# Substitutions in an antibody Fv against a bacterial DUF4326 domain-containing protein

Target sequence: MTKPKVLRRGGIGVPRDAIYVGRPTKWGNPYVIGRDGTRKAVIQKYRLWLEGNEDLLAALPDLRGKTLTCWCAPRACHADILLEKANA

Starting Fv, numbered sequentially along each chain: VH: QVQLQQSGPRLVRPSQTLSLTCAISGDSITNSLADWSWIRQSPSRGLEWLGRTLYYYRWINDYAVSVKSRITVNPDTSRNQFTLQLNSVTPEDTALYYCARAGLPDYDSGYADDYWGQGTLVTVSS VL: QSALTQPASVSGSPGQSITISCTGTSSNLGDDNYVSWYQQHPDKAPKVLLYEVSKRASGVSSRFSGSKSGNTASLTISGLQAEDQADYHCSSVDVDLGFVFGGGTKLTVL

Backbone model:
């Protein structure tokens, strides 16, 4: 059984039904590492932003069980929050 | 070409509200790949970031801790501009005020073009 | 006084390399913090020069390089040219203060 995970966009082995969650999609992180803080701080800002967004929370089931892609993998990013919330 | 044109008064009395406008051409204030900031510069404190607005499916505003209780940055999509309001000014708010656009990173090009207005020297004095 | 400390001035001759320092604390320039650098010519607005410690903005010469070690960031300009005469500002994000600039460094090319 394949567990859902975050992979780098354009990487080898990315399923065809993977969902890109980077900018400019609605799942993208509006906060920028550096300008808005450290990697850890920016990920926490994304969590709070997502938790306050009723439309995105309602759309989380669309991500359930899917591979998510972004340019940040394998480094920690907002996609880790999405993976957690969608499969909880 | 993105251009930012500033307007507003150059003299403001203590306790009043400082209001400045930044008009945008060559881009949209709703461009989700940019943010729109106010920065000021004085001899005593150097450059100070004051706050920003940006649109990413919703409006996001962020303000510097030092001015958070007195500042508002408002986007105006119909006029493609954004404003600074700084309430209850004192002579310590005398500075050269800039608006700026910063591009947000994407996977294509990196990040790094910025565009600044021409600057507005605002004096707060009786 | 600025959360990030820069020397007030530095000078160099054409062709030399110079380095401008930016010193902070673990709350603004620790291992996980990024730093940006801005160049500002007289009577003009600043423009971003470097971001993410060492990445150059569009159109910025490879003569400009950046590094960070401990709580100190460095901007190095090699092959110094007359047009490099300007003010240079570092910036980062402090956990308590948010976005902060250094006090700025005036570079004079002699």
């Amino acid at each position: 059984m394949t567990k859902p995970k975050v992979l780098r966009r354009g990487g080898i082995g990315v399923p065809r039904d993977a969902i890109y969650v980077g900018r400019p999609t609605k799942w993208g992180n509006p906060y920028v590492i550096g300008r808005d803080g450290t990697r850890k701080a920016v990920i926490q800002k994304y969590r709070l932003w997502l938790e306050g967004n009723e439309d995105l929370l309602a759309a989380l089931p669309d991500l359930r069980g899917k591979t998510l892609t972004c340019w940040c993998a394998p480094r920690a990013c907002h996609a880790d929050i999405l993976l957690e919330k969608a499969n909880a | 070409q993105v251009q930012l044109q500033q307007s507003g008064p150059r003299l403001v009395r203590p306790s009043q509200t400082l209001s400045l406008t930044c008009a945008i051409s060559g881009d949209s204030i709703t461009n989700s790949l940019a943010d729109w900031s106010w920065i000021r510069q004085s001899p005593s404190r150097g450059l100070e970031w004051l706050g920003r607005t940006l649109y990413y499916y919703r409006w996001i505003n962020d303000y510097a801790v030092s001015v958070k209780s007195r500042i508002t940055v408002n986007p105006d999509t119909s006029r493609n501009q954004f404003t600074l309001q700084l309430n209850s000014v004192t002579p310590e708010d005398t500075a050269l005020y800039y608006c700026a656009r910063a591009g947000l990173p994407d996977y294509d090009s990196g990040y790094a073009d910025d565009y600044w207005g021409q600057g507005t020297l605002v004096t707060v004095s009786s | 006084q600025s959360a990030l400390t820069q020397p007030a001035s530095v000078s160099g001759s054409p062709g030399q390399s110079i380095t401008i320092s930016c010193t902070g604390t673990s709350s603004n320039l620790g291992d996980d913090n990024y730093v940006s650098w801005y160049q500002q010519h007289p009577d003009k607005a600043p423009k971003v020069l470097l971001y993410e410690v060492s990445k150059r903005a569009s159109g910025v010469s490879s003569r400009f390089s950046g590094s960070k070690s401990g709580n100190t960031a460095s901007l190095t300009i090699s092959g110094l040219q007359a047009e490099d005469q300007a003010d240079y500002h570092c910036s980062s994000v402090d956990v308590d203060l948010g976005f902060v600039f250094g006090g700025g460094t005036k570079l004079t090319v002699l």

Every structure and every effect on binding described here is predicted by computation rather than measured.

## Heavy-chain CDR-H2 and the surrounding loops

The first variant, with heavy-chain arginine in place of Ser32, histidine in place of Tyr56 and isoleucine in place of Tyr107, is predicted to bind worse than the starting design. Arg32 adds a hydrogen bond to target Pro24, and Ile107 still touches target Trp71. His56, however, loses tyrosine's contacts with target Arg23, Pro24 and Thr25, while heavy-chain Tyr57 loses its hydrogen bonds to the target backbone. The start remains the running best.

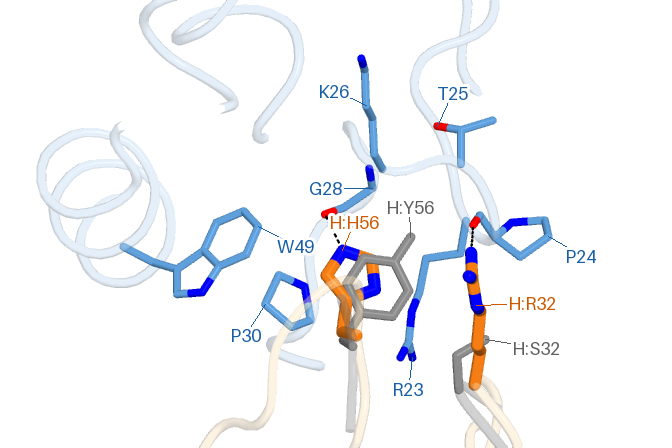
Heavy-chain His56 and Arg32 near target Arg23, Pro24, Pro30 and Trp49, with old side chains gray, new ones orange and target residues blue. Each close-up shows one of several predicted models, with close polar atoms joined by dashes; a bond that most other predictions lack is treated as absent in the text.

Aspartate in place of heavy-chain Ser32 is predicted to be tolerated, without displacing the running best. The hydrogen bond to target Arg23 comes from the binder's backbone, which may explain why it survives.

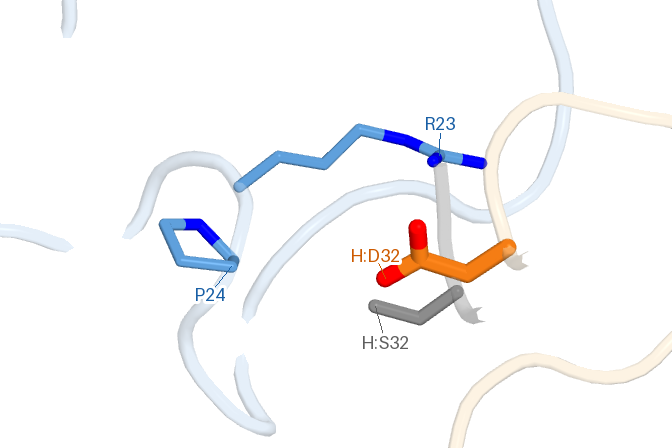
Aspartate in place of heavy-chain Ser32, with target Arg23 and Pro24.

Heavy-chain valine in place of Tyr56, with isoleucine in place of Tyr107, is predicted to be severely damaging. Valine neither reaches target Trp49 nor hydrogen-bonds to target Thr25, and Ile107 leaves target Trp71. Heavy-chain Tyr57 again loses its hydrogen bonds, suggesting that Tyr56 helps position its neighbour, although neither substitution is tested alone.

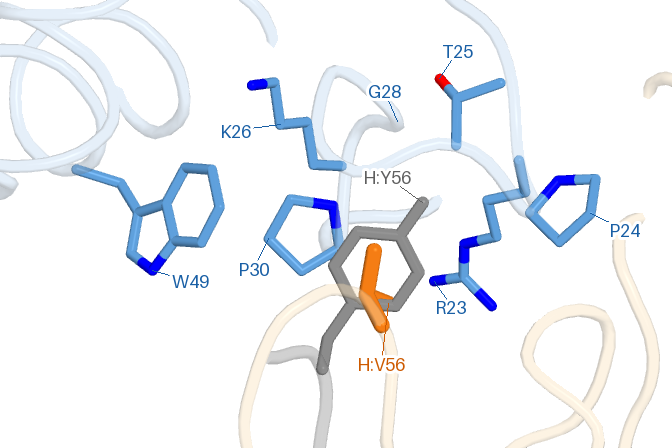
Valine in place of heavy-chain Tyr56, with target Arg23, Thr25, Pro30 and Trp49.

Lysine in place of heavy-chain Tyr57 and glycine in place of light-chain Asp32 come out far behind in the prediction. The tyrosine lies against target Thr25 and Lys26, and the aspartate against target Thr38. With both replaced, the complex cannot be modelled reliably, so the new contacts are unknown.

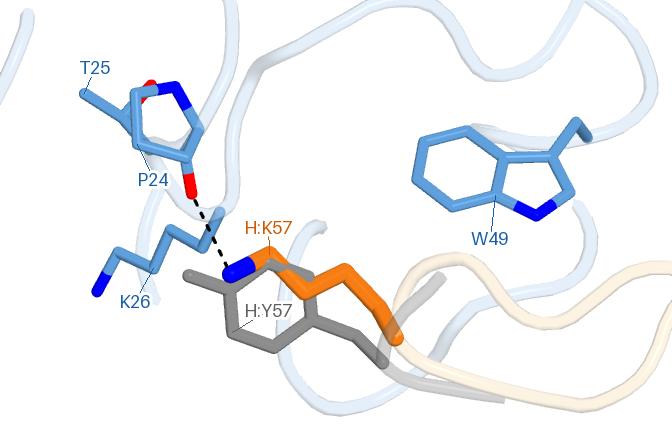
Lysine in place of heavy-chain Tyr57, with target Pro24, Thr25, Lys26 and Trp49.

Threonine in place of heavy-chain Leu54 is expected to hurt. Leucine only grazes target Pro30, and threonine makes no lasting contact. The leucine may support the hydrophobic packing nearby, but the contacts alone explain little.

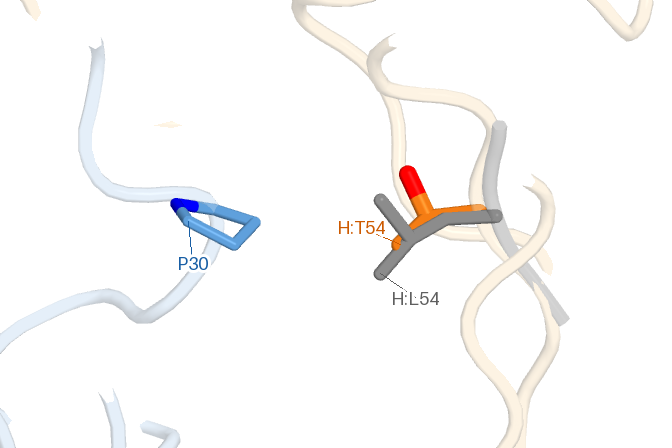
Threonine in place of heavy-chain Leu54, with target Pro30.

Heavy-chain tryptophan in place of Ile60 and glutamate in place of Ala102 are predicted to impair binding greatly. Glu102 gains a salt bridge to target Arg35, but Trp60 gives up isoleucine's packing against target Pro30 and Trp49. The bulky ring probably fits this patch poorly, at a cost the new charge pair cannot repay.

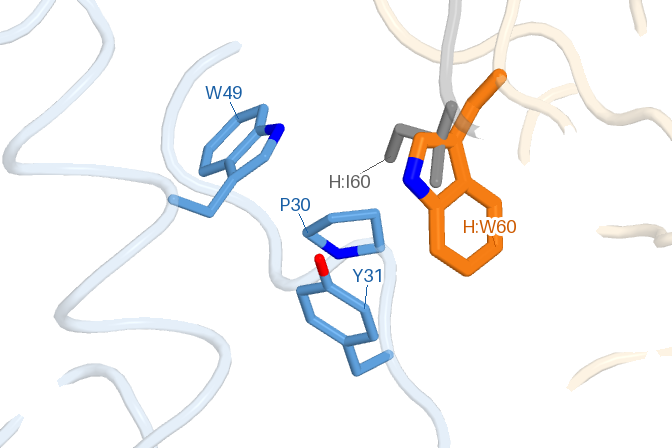
Tryptophan in place of heavy-chain Ile60, with target Pro30, Tyr31 and Trp49.

## Around target Arg23 and Arg35

Heavy-chain threonine in place of Leu33, with aspartate in place of both Leu104 and Tyr107, comes out about level in the prediction and is not kept. Asp104 forms a salt bridge with target Arg23, while Asp107 loses the aromatic contact with target Trp71. Gain and loss may cancel.

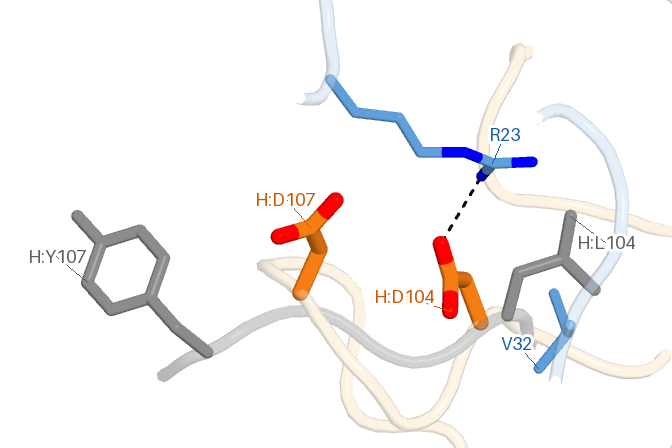
Aspartates in place of heavy-chain Tyr107 and Leu104 near target Arg23 and Val32, with the old binder overlaid on the new pose.

Heavy-chain alanine in place of Asp35 and tyrosine in place of Gly103, with serine in place of light-chain Asp96, are predicted to be damaging. Target Arg35 loses both its salt bridge to Asp35 and its hydrogen bond to the Gly103 backbone. The light-chain position has no stable target contact either way, making the heavy-chain changes the likelier cause.

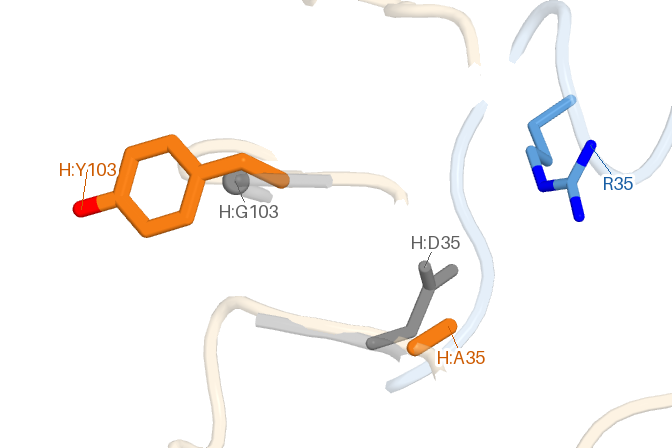
Heavy-chain alanine in place of Asp35 and tyrosine in place of Gly103, with target Arg35.

A variant with heavy-chain glycine in place of Asp35 and phenylalanine in place of Tyr57, plus leucine in place of light-chain Val93, is predicted to bind far worse. It removes the charge facing target Arg35 and the tyrosine hydroxyl, and enlarges a residue that rests on target Arg35 to Gly37. No dependable structure emerges to show which matters most.

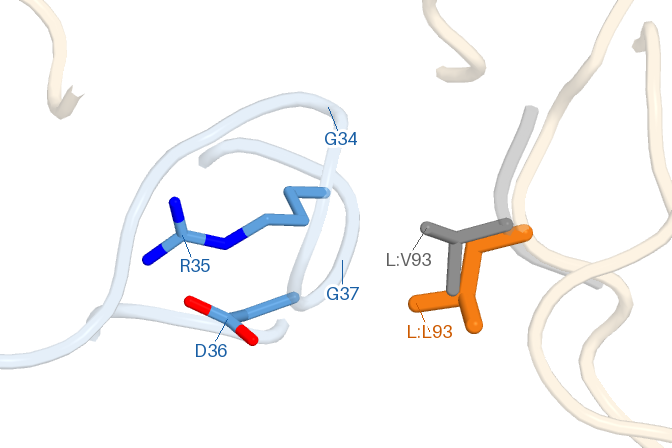
Leucine in place of light-chain Val93, with target Gly34 to Gly37.

Heavy-chain tryptophan in place of Leu104 and leucine in place of Asp106, with glutamate in place of light-chain Tyr34, are predicted to improve binding. Leu106 rests against target Arg23 and Pro24, where aspartate has no lasting contact, so added nonpolar packing may contribute. Trp104 keeps target Val32 and trades target Arg23 for Arg35, while Glu34 keeps target Gly34 but leaves Ile33. All three substitutions enter the running best, their separate contributions unknown.

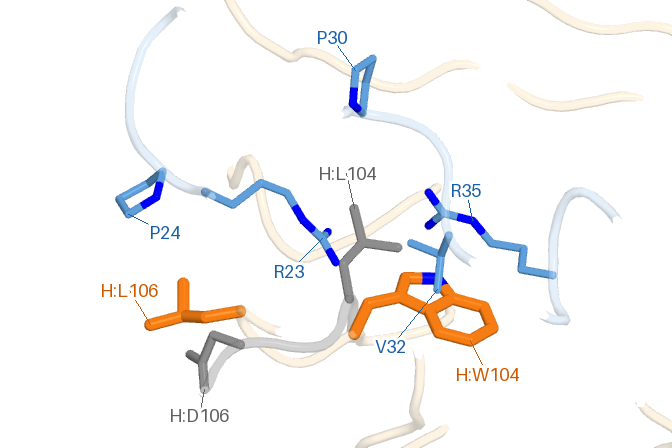
Heavy-chain tryptophan in place of Leu104 and leucine in place of Asp106, with target Arg23, Pro24, Val32 and Arg35.

## Heavy-chain CDR-H3 and its neighbours

Heavy-chain leucine in place of Trp104, a reversion, together with glutamate in place of Asp108, is predicted to be advantageous. Asp108 forms a salt bridge with target Arg39. Glutamate, one carbon longer, instead hydrogen-bonds to the backbone of target Trp71 and Cys72 and touches His78, while keeping the backbone link to target Ile33. Leu104 settles against target Arg23 and Pro30. Either change could account for the gain, and both are carried forward.

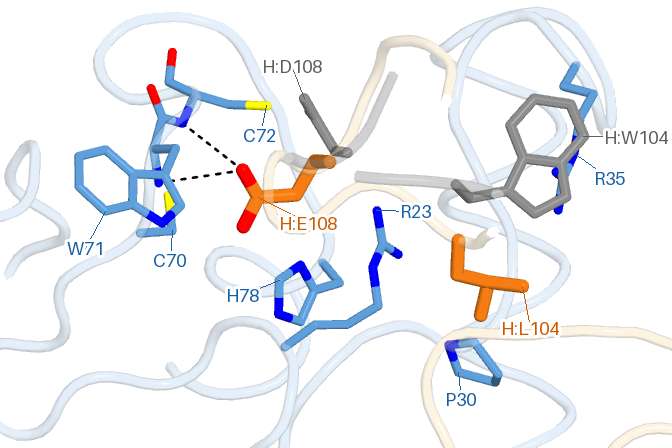
Heavy-chain glutamate in place of Asp108 and leucine in place of Trp104, with target Arg23, Pro30, Trp71, Cys72 and His78.

Isoleucine in place of heavy-chain Arg52 is expected to hurt badly. The salt bridge to target Asp36 disappears, and heavy-chain Glu108 loses its hydrogen bonds to target Trp71 and Cys72. The arginine's charge pair appears to outweigh any repulsion from nearby target Arg35.

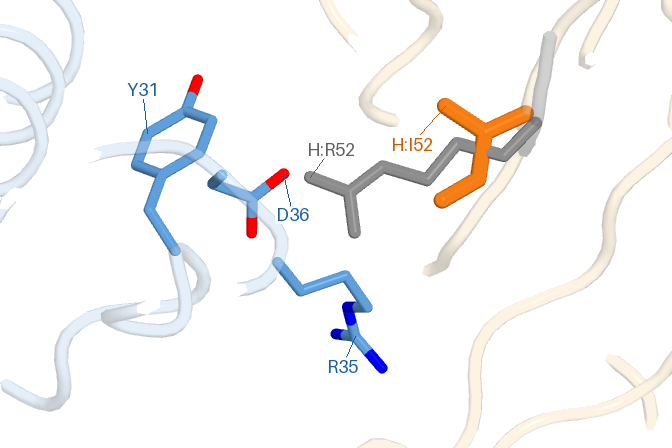
Isoleucine in place of heavy-chain Arg52, with target Tyr31, Arg35 and Asp36.

Leucine in place of heavy-chain Asp113 comes out behind in the prediction. Neither residue holds the target, yet heavy-chain Gly103 loses its hydrogen bond to target Arg35, and heavy-chain Leu104 leaves target Arg23 and Pro30. The aspartate may act indirectly by shaping the loop.

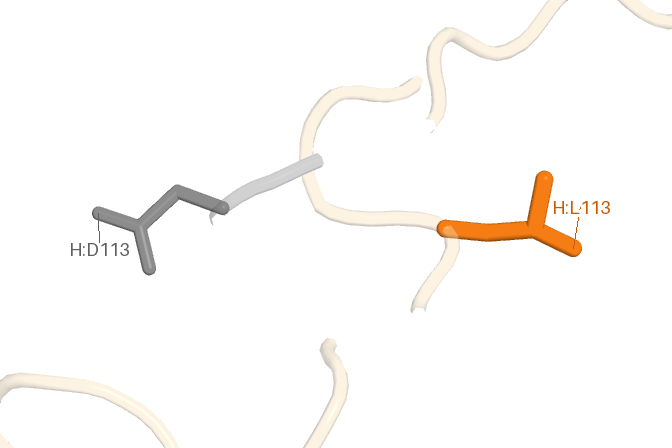
Leucine in place of heavy-chain Asp113, with the old binder overlaid on the new pose.

Lysine in place of heavy-chain Gly103 is predicted to impair binding. As with tyrosine here, the backbone hydrogen bond to target Arg35 is lost. Heavy-chain Glu108 also loses its bonds to target Trp71 and Cys72. The loop probably needs glycine's small size or backbone freedom.

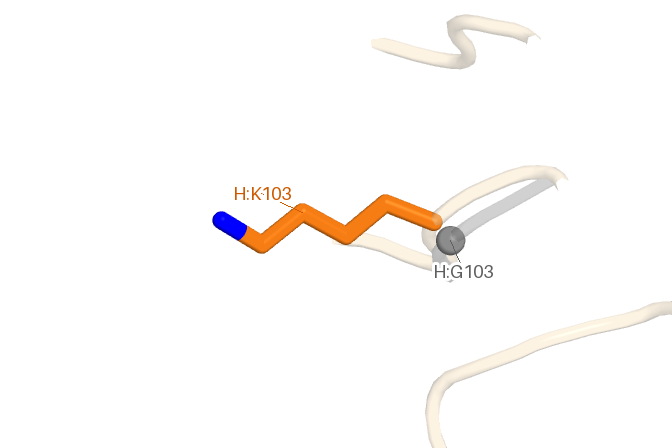
Lysine in place of heavy-chain Gly103.

## Around target Pro24 and Trp71

Isoleucine in place of heavy-chain Ser32 comes out ahead in the prediction and joins the running best. Serine merely brushes target Pro24, whereas isoleucine packs against it. Matching a nonpolar side chain to the proline ring seems worth more than the hydrogen bond that heavy-chain Tyr57 loses to target Lys26.

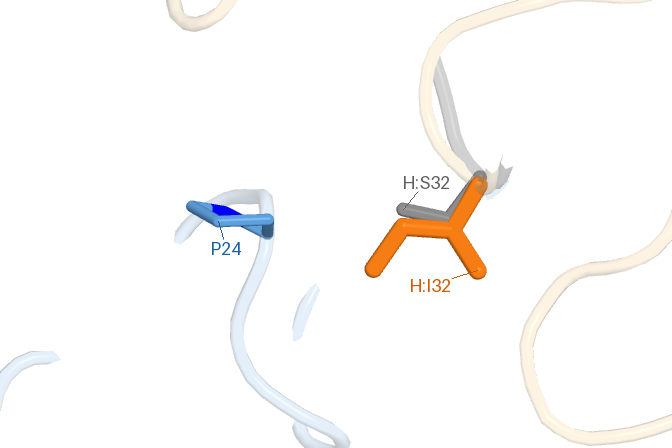
Isoleucine in place of heavy-chain Ser32, with target Pro24.

Heavy-chain glycine in place of Leu106 and glutamine in place of Glu108 are predicted to be damaging. Leu106 by now touches the target only lightly, as does glycine. Glutamine loses all of glutamate's stable contacts despite its similar size, suggesting that a carboxylate better suits the backbone of target Trp71 and Cys72, though the glycine may also loosen the loop.

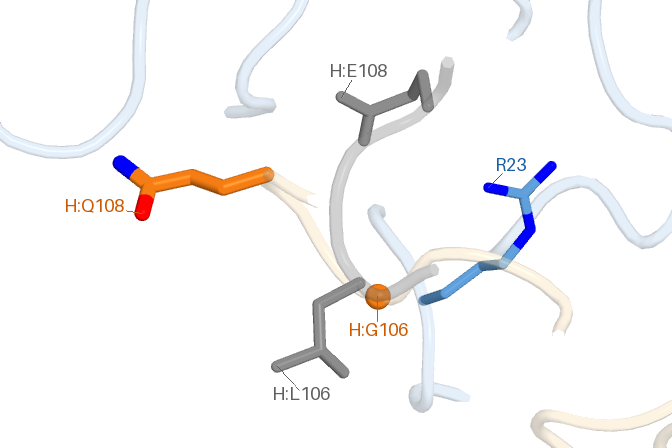
Heavy-chain glutamine in place of Glu108 and glycine in place of Leu106 near target Arg23, with the old binder overlaid on the new pose.

With heavy-chain arginine in place of Ile60, glycine in place of Pro105 and aspartate in place of Leu106, the Fv is predicted to bind much worse. Arg60 keeps target Trp49 but trades Pro30 for Tyr31, Gly105 loses proline's packing against target Val32, and Asp106 makes only glancing contacts. Losing these nonpolar side chains together plausibly explains the decline.

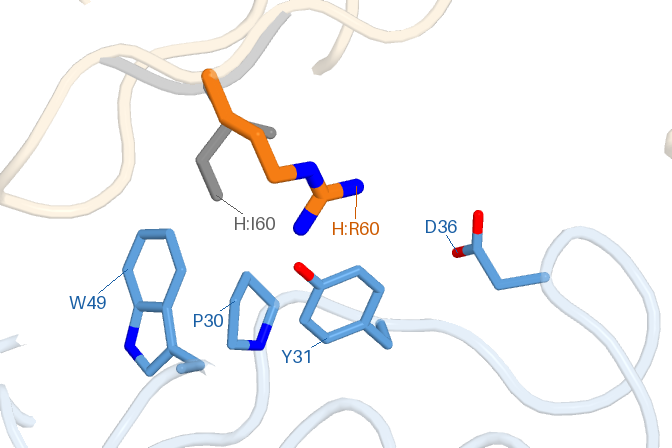
Arginine in place of heavy-chain Ile60, with target Pro30, Tyr31, Asp36 and Trp49.

## The whole interface

The best design overall carries heavy-chain Ile32, Leu106 and Glu108 and light-chain Glu34. It is predicted to bind far better than the start, with a confidently modelled interface.

Final sequence: VH: QVQLQQSGPRLVRPSQTLSLTCAISGDSITNILADWSWIRQSPSRGLEWLGRTLYYYRWINDYAVSVKSRITVNPDTSRNQFTLQLNSVTPEDTALYYCARAGLPLYESGYADDYWGQGTLVTVSS VL: QSALTQPASVSGSPGQSITISCTGTSSNLGDDNEVSWYQQHPDKAPKVLLYEVSKRASGVSSRFSGSKSGNTASLTISGLQAEDQADYHCSSVDVDLGFVFGGGTKLTVL

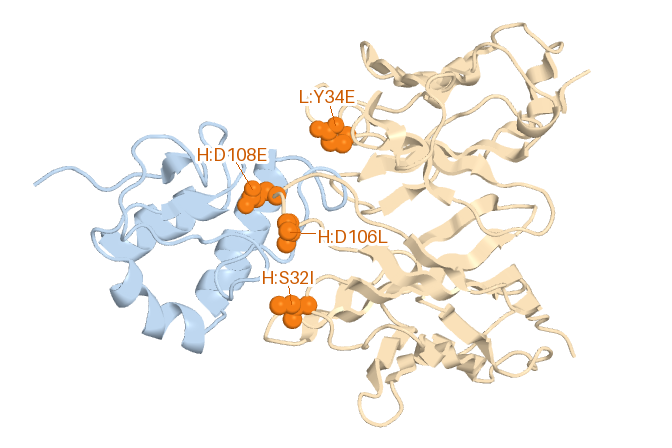
The final complex, with the target pale blue, the binder pale orange and side chains that differ from the start as orange spheres.

The predictions favor aromatic and aliphatic side chains over target Pro24, Pro30 and Trp49, supplied by heavy-chain Ile32, Tyr56, Tyr57 and Ile60, with Leu54 in support. They also favor complementary charges: heavy-chain Asp35 for target Arg35, and heavy-chain Arg52 for target Asp36. In CDR-H3, they prefer glycine at 103 and a glutamate at 108 that reaches the backbone of target Trp71 and Cys72. Support for heavy-chain Leu106 and light-chain Glu34 is less direct, since they arrive together.

The changes to avoid are those that remove either charge pair, add a side chain at heavy-chain 103 or put leucine at heavy-chain 113. Combined variants also argue against replacing heavy-chain Tyr56 or Tyr57, making heavy-chain 60 bulky or charged, or neutralizing heavy-chain Glu108.